# Mutating a nanobody against a DUF2283 domain-containing protein

The starting design was a nanobody modelled with all three CDRs against the strands and neighboring residues of its target, a DUF2283 domain-containing protein. The structures and binding effects here were a model's plausible guesses, not measurements.

Target: MEKDVTIWFDEEGDYLEVIFEHKKGYFKETENDAIMEKVDEQGNIIGFSVLKVSALKGKQPLSVTLKRQSA

Starting nanobody: QVQLVESGGGLVQPGGSLRLSCVASGFTKLLRFRAKYGWFRQAPGKEREGLSLISYASGRTTSYSDSVKGRFTISRDNAKNTVYLQMNSLKPEDTAVYYCVALLRLFLEEYEYWGQGTQVTVSS

This is the structural model for those sequences.
């Protein structure tokens, strides 16, 4: 099965999504107030989003770290 | 639970004004940030008519329905999670149930939330 990563940026909404898998999941806050994770029923990260992307530009480089979930 | 609650409806004379309010509750930070809020109406025996939407994030509005353009103005107050519809120069044909709506797209899925509606009656 082919695995695509979708990156979608809504410039008007100042909002970024990165989608690893296209399946049902739950939205989870992270330690970074601007970053939300999407997780499946097993807790695997299947995507993430960034709110207010423009506010992060002043901190170069822009980076996002997703912690792997321990089983 | 996500809720949209309209208020401010009622009976008004032709040429009058009315201001509708819609309070949003139960939205998570993500859902709220992604939402466009707005107003639809439905007169008896007619299809629902979209009036205008306003983005939570940017404050930009869509074009108004031709039937209300120039008479109705949408606005928002994000601090109160409230969207308003200012209705001026009301006509009998504006008689309808007015619904507050929140529309958003999140991870390739579209979400649609509706209030219970508030009746506006413009009597001659």
């Amino acid at each position: 099965m082919e695995k695509d990563v979708t990156i979608w940026f809504d410039e008007e909404g100042d909002y970024l999504e990165v989608i690893f898998e296209h399946k049902k999941g739950y939205f989870k806050e992270t330690e970074n107030d601007a970053i939300m994770e999407k997780v499946d029923e097993q807790g695997n990260i299947i995507g993430f989003s960034v709110l207010k992307v423009s506010a992060l530009k002043g901190k170069q480089p822009l980076s996002v770290t997703l912690k792997r979930q321990s089983a | 639970q996500v809720q949209l609650v309209e208020s401010g409806g009622g009976l008004v004379q032709p040429g009058g004004s009315l201001r509708l309010s819609c309070v949003a509750s139960g939205f998570t930070k993500l859902l709220r940030f992604r939402a466009k809020y707005g107003w639809f109406r439905q007169a008896p025996g007619k299809e629902r008519e979209g009036l205008s939407l306003i983005s939570y994030a940017s404050g930009r509005t869509t074009s108004y329905s031709d039937s209300v353009k120039g008479r109705f103005t949408i606005s928002r107050d994000n601090a109160k999670n409230t969207v308003y519809l200012q209705m001026n120069s009301l006509k009998p044909e504006d008689t309808a149930v007015y619904y507050c709506v929140a529309l958003l797209r999140l991870f390739l899925e579209e979400y649609e939330y509706w209030g219970q509606g508030t009746q506006v009656t413009v009597s001659s």

Numbering ran sequentially along each chain. In CDR1, the binder's K29 and R34 formed salt bridges to target D33 and D10, while its L30 and F33 covered a hydrophobic patch of target Y15, F27, M36 and L51. CDR2 lay beside target E12 and G13. In CDR3, binder R105 to L108 reached across target W8, F27, I19 and H22, with the F107 backbone hydrogen-bonded to target E17.

## 1. K29->Q + L106->Y

Predicted binding was greatly reduced from the start. Glutamine removed the charge that had paired with target D33, and tyrosine added bulk where leucine had met target F27. The binder could not be placed reliably, so its new contacts were unknown.

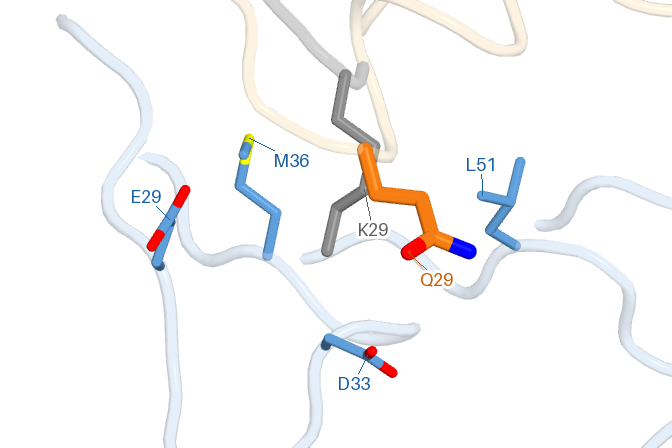
K29->Q near target D33 and L51, with the old side chain gray, the new one orange and target residues blue. Only one of the repeated predictions is pictured each time, with dashes for its possible hydrogen bonds; a bond that most other predictions lack is treated as absent in the text.

## 2. F33->I + R34->F

This pair was computed to be unfavorable. It removed both the ring lying against target Y15, L51 and K52 and the charge facing target D10. Either loss could have mattered, and no dependable pose emerged.

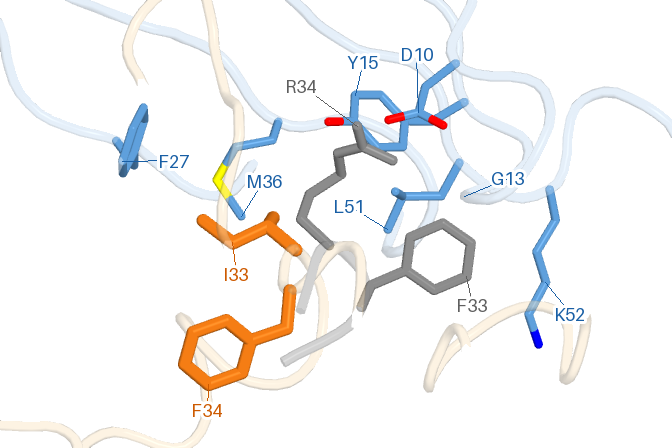
F33->I + R34->F beside target D10, Y15 and L51.

## 3. S55->D + R60->T

These mutations reduced predicted binding. Binder R60 had rested against target E12, which S55 only grazed. A more negative CDR2 may have suited that glutamate poorly, though the new placement was uncertain.

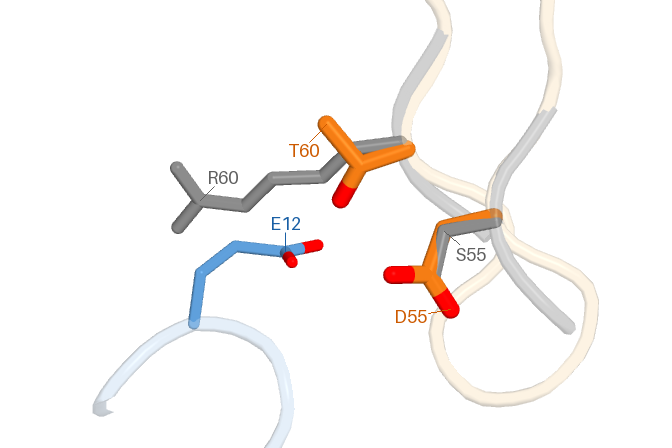
S55->D + R60->T near target E12, overlaid on the earlier pose.

## 4. L30->M + F33->I + R60->V

The combination was computed to be unfavorable. Binder M30 kept target M36 but traded Y15 and F27 for A34, I35 and L51. Binder I33 retained only target L51, while V60 still met target E12. Binder K29 also lost its hydrogen bond to target D33. Contacts gained elsewhere apparently did not make up for poorer coverage of the target's aromatic rings.

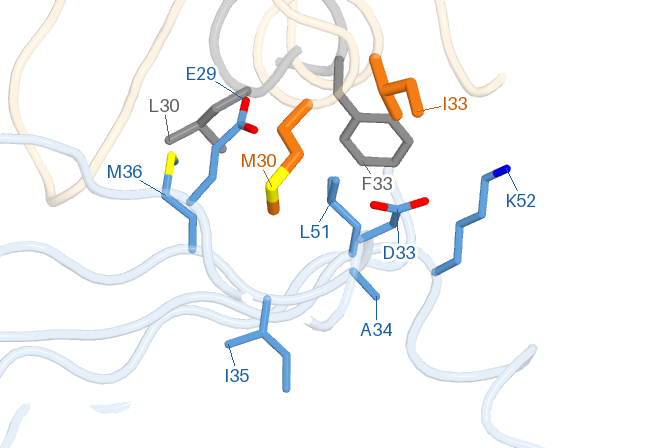
L30->M + F33->I among target A34, I35, M36 and L51.

## 5. K29->Y + L30->M

Relative to the start, predicted binding was reduced. Tyrosine could not replace the salt bridge to target D33, and methionine was more flexible than the leucine that had touched target Y15, F27 and M36. The pose was too uncertain to say more.

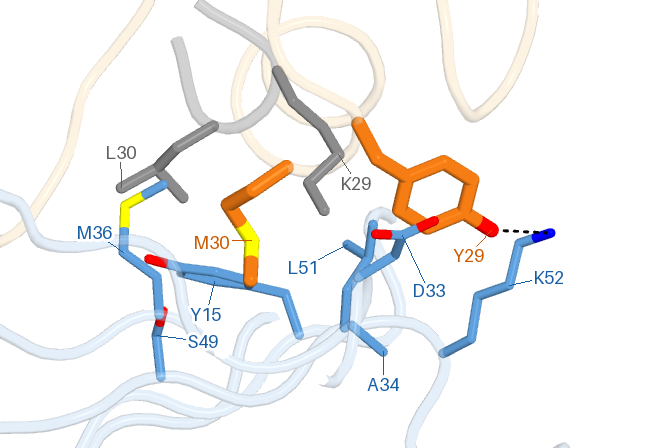
K29->Y + L30->M near target Y15, D33 and M36.

## 6. R34->I + S58->H + R105->F

This design was computed to be strongly unfavorable. Both binder arginines had contacted target W8, R34 had also paired with target D10, and S58 had hydrogen-bonded to target E12. Losing two positive charges near an acidic surface plausibly hurt, but no trustworthy arrangement was found.

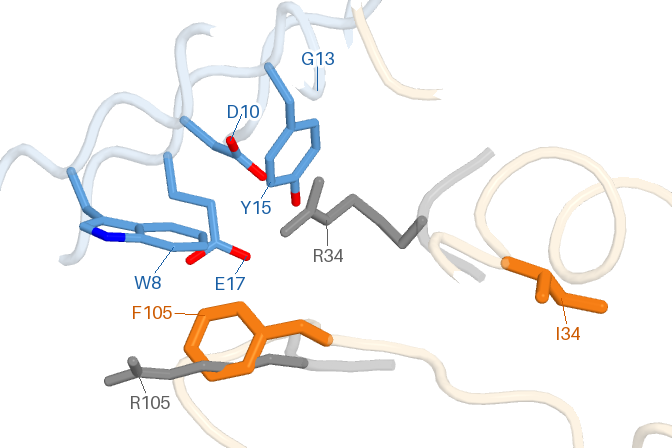
R34->I + R105->F overlaid on the earlier pose, with target W8, D10 and Y15.

## 7. S58->K + L106->W + Y111->W

Predicted binding was sharply reduced. The mutations replaced the serine bonded to target E12, the leucine against target F27 and a tyrosine without a consistent partner. Tryptophan may have been too large at binder position 106, although the unsettled pose left that open.

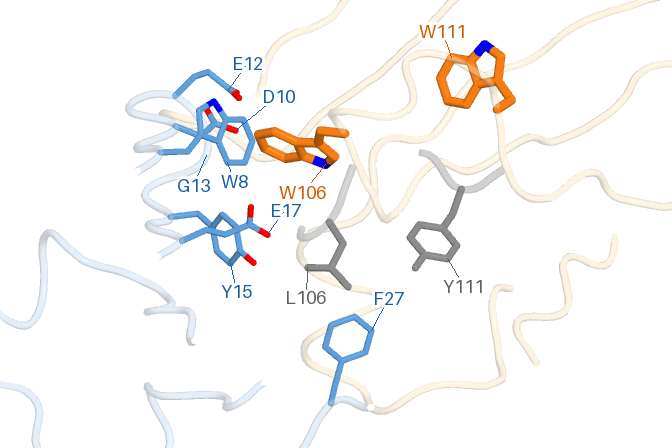
L106->W + Y111->W overlaid on the earlier pose, with target W8, Y15 and F27.

## 8. K29->Y + L30->W

Together these were computed to be unfavorable. Binder Y29 kept target L51 and hydrogen-bonded to target K52, but lost both links to target D33. Binder W30 lay against target E29, D33, M36 and L51, leaving Y15 and F27, and binder F33 lost target Y15 too. As in design 4, moving off the aromatic patch seemed costly.

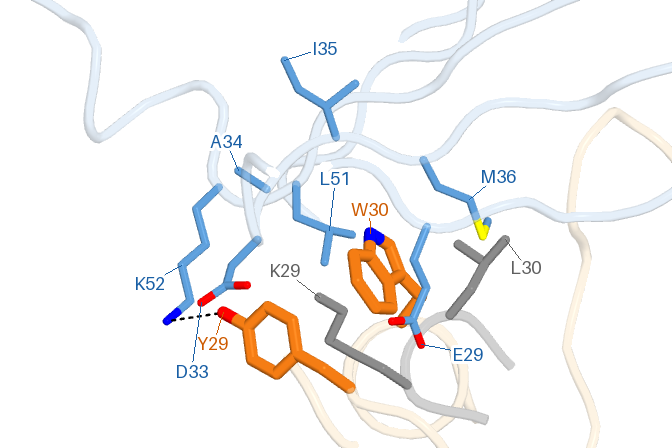
K29->Y + L30->W beside target D33, M36, L51 and K52.

## 9. R34->Y + L106->W

A large reduction in predicted binding followed. Tyrosine lacked the charge to pair with target D10, and tryptophan again enlarged the side chain that had met target F27. Neither effect could be confirmed without a reliable pose.

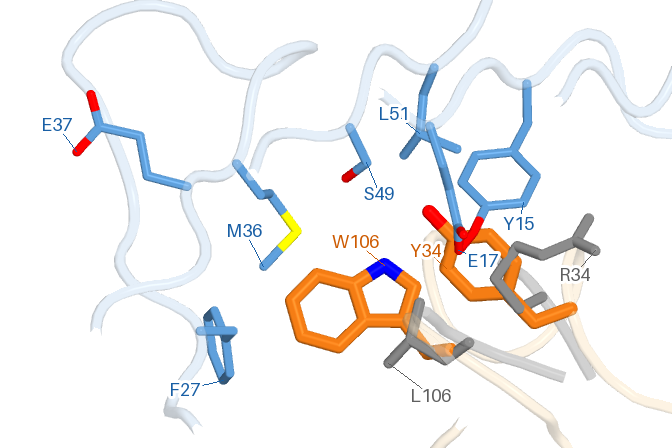
R34->Y + L106->W near target Y15, E17 and F27.

## 10. S55->N + L106->G

The pair was computed to be highly unfavorable. Binder S55 had only brushed target E12, whereas glycine removed the whole side chain covering target F27 and loosened the backbone. That seemed the likelier cause, though the new contacts were unresolved.

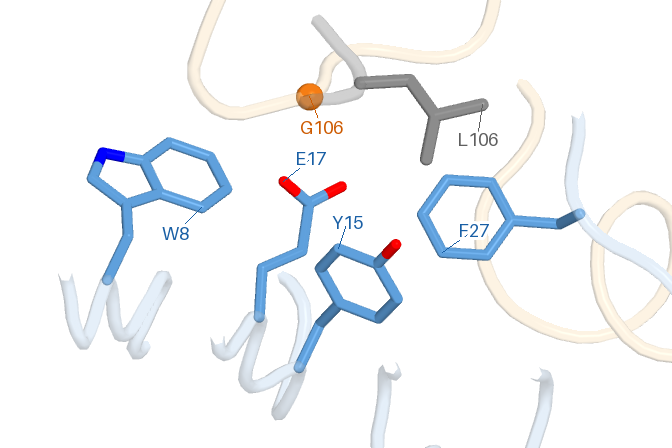
L106->G with target W8, Y15, E17 and F27.

## 11. F33->L + S55->G + R105->K

Predicted binding was reduced, leaving the start as the best design so far. Smaller side chains replaced those facing target Y15 and L51, E12, and W8, respectively. They may have covered the surface less well, but the binder's position remained doubtful.

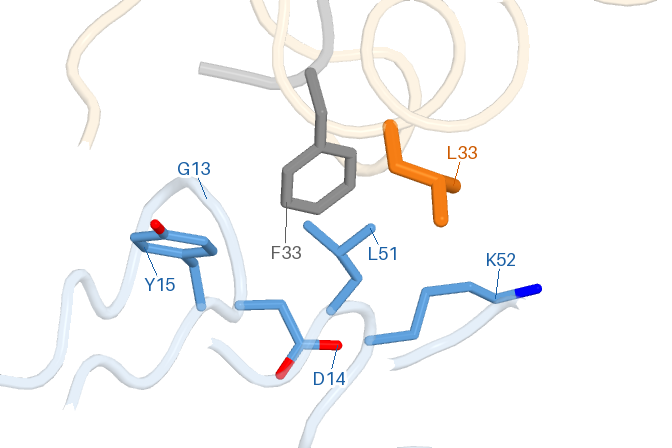
F33->L beside target D14, Y15, L51 and K52.

## 12. L30->F + S58->T + E112->D

Predicted binding was improved, and this became the best design so far. Binder F30 kept target Y15, F27 and M36 and added L51. Binder T58 hydrogen-bonded to the backbone of target E12 and touched G13, while position 112 still had no regular partner.

The pose shifted. Binder K36 gained a salt bridge to target E12 and binder L106 reached target Y15, while binder F33 lost Y15 and K29 lost its hydrogen bond to target D33. Fuller hydrophobic coverage may have helped, but no mutation could be credited alone.

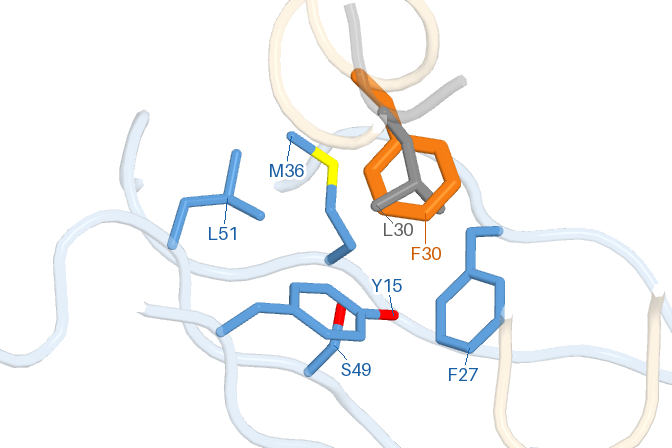
L30->F among target Y15, F27, M36 and L51.

## 13. R105->H + E109->R

Against design 12, this was computed to be very unfavorable. Binder R105 had only skimmed target W8, but E109 had formed a salt bridge with target K38 and a hydrogen bond to the backbone of target G25. Reversing that charge probably introduced repulsion, although no credible pose showed it.

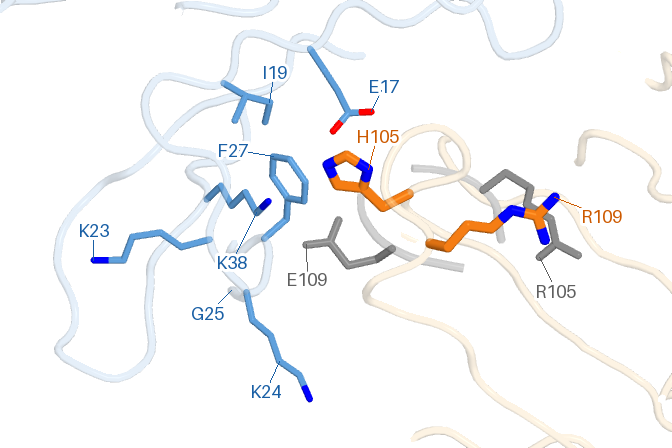
R105->H + E109->R near target E17, G25 and K38.

## 14. R34->N + E109->A

These mutations greatly reduced predicted binding. They removed the charged partners of target D10 and K38, plausibly loosening CDR1 and CDR3 at once. Where the binder then sat was unclear.

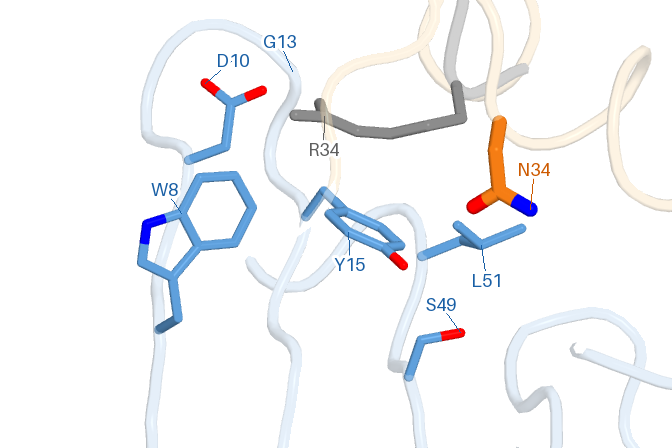
R34->N beside target W8, D10 and Y15.

## 15. F30->I + L108->I

This pair was computed to be favorable and was carried forward on top of design 12. Binder I30 gave up target L51 but held Y15, F27 and M36. Binder I108 added target K24 to its contacts with H22 and K23.

Binder K29 now touched target E29 and L51 and regained its hydrogen bond to the target D33 backbone. These gains may have outweighed the lost bonds from binder K36 and T58 to target E12.

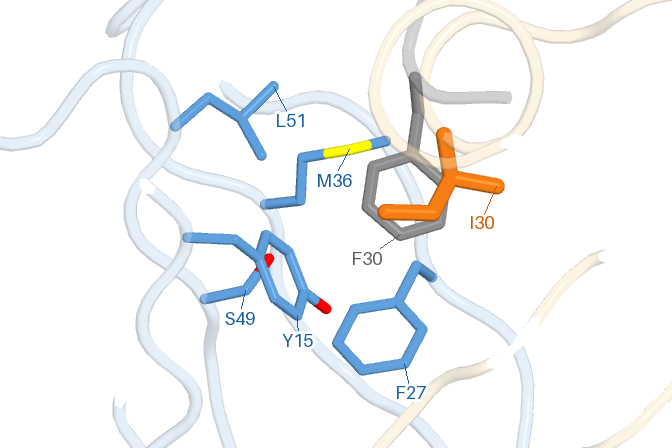
F30->I among target Y15, F27, M36 and L51.

## 16. F33->Y + R34->S + R60->V

Compared with design 15, predicted binding was much reduced. Serine could not sustain the salt bridge to target D10, and tyrosine added a hydroxyl to the ring beside target Y15 and L51. Binder R60 had been only marginally in contact with target E12, so the CDR1 changes seemed likelier causes, though the pose was unreliable.

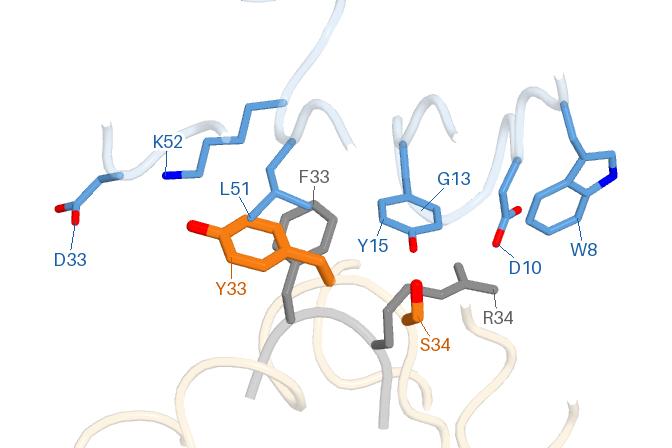
F33->Y + R34->S near target D10, Y15 and L51.

## 17. R60->K + R105->L + L106->Y

The trio was computed to be unfavorable. Binder K60 and L105 settled against target E12 and W8, which the arginines had only grazed, and Y106 kept leucine's contacts with target Y15 and F27. Binder K36 even regained its salt bridge to target E12. The contacts did not explain this result.

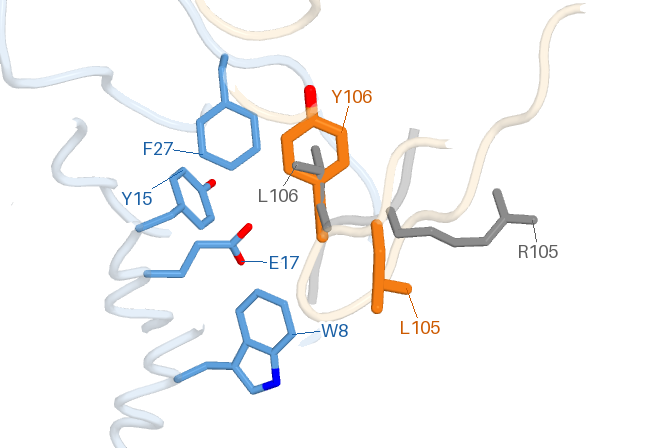
R105->L + L106->Y beside target W8, Y15 and F27.

## The final design

Design 15 was the best overall, carrying L30->I + S58->T + L108->I + E112->D. Its predicted binding was greatly improved over the start, with moderate confidence in the modelled interface.

Final nanobody: QVQLVESGGGLVQPGGSLRLSCVASGFTKILRFRAKYGWFRQAPGKEREGLSLISYATGRTTSYSDSVKGRFTISRDNAKNTVYLQMNSLKPEDTAVYYCVALLRLFIEEYDYWGQGTQVTVSS

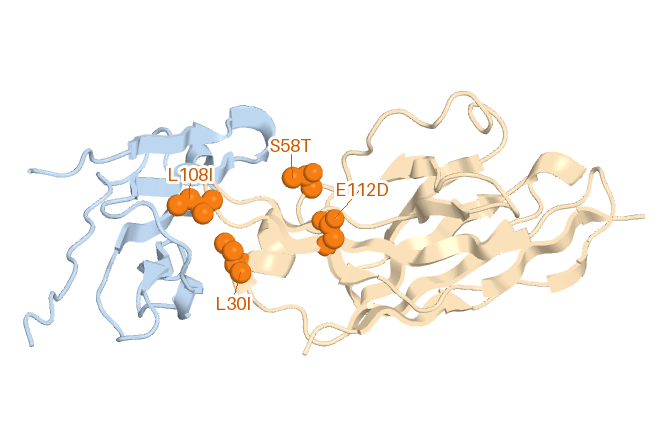
The final complex, with the target pale blue, the binder pale orange and side chains that differ from the start as orange spheres.

## What this target wanted from a binder

The predictions favored hydrophobic coverage of target Y15, F27, M36 and L51. At binder position 30, isoleucine, phenylalanine and leucine all reached both aromatic rings, whereas methionine and tryptophan, where they could be placed, left them. Binder F33 and L106 completed this coverage, and every design replacing either fared worse. Nearby, binder F107 met target T6, W8 and H22 and bonded through its backbone to target E17, while the aliphatic I108 lay along the target's H22 to K24 loop.

Around that patch, the predictions favored complementary charges: binder K29 with target D33, binder R34 with target D10, and binder E109 with target K38. Because mutations always came in groups, these preferences remained inferences. The changes to avoid appeared to be neutralizing or reversing those charges, making CDR2 more acidic beside target E12, and replacing binder L106 with glycine or a large aromatic residue.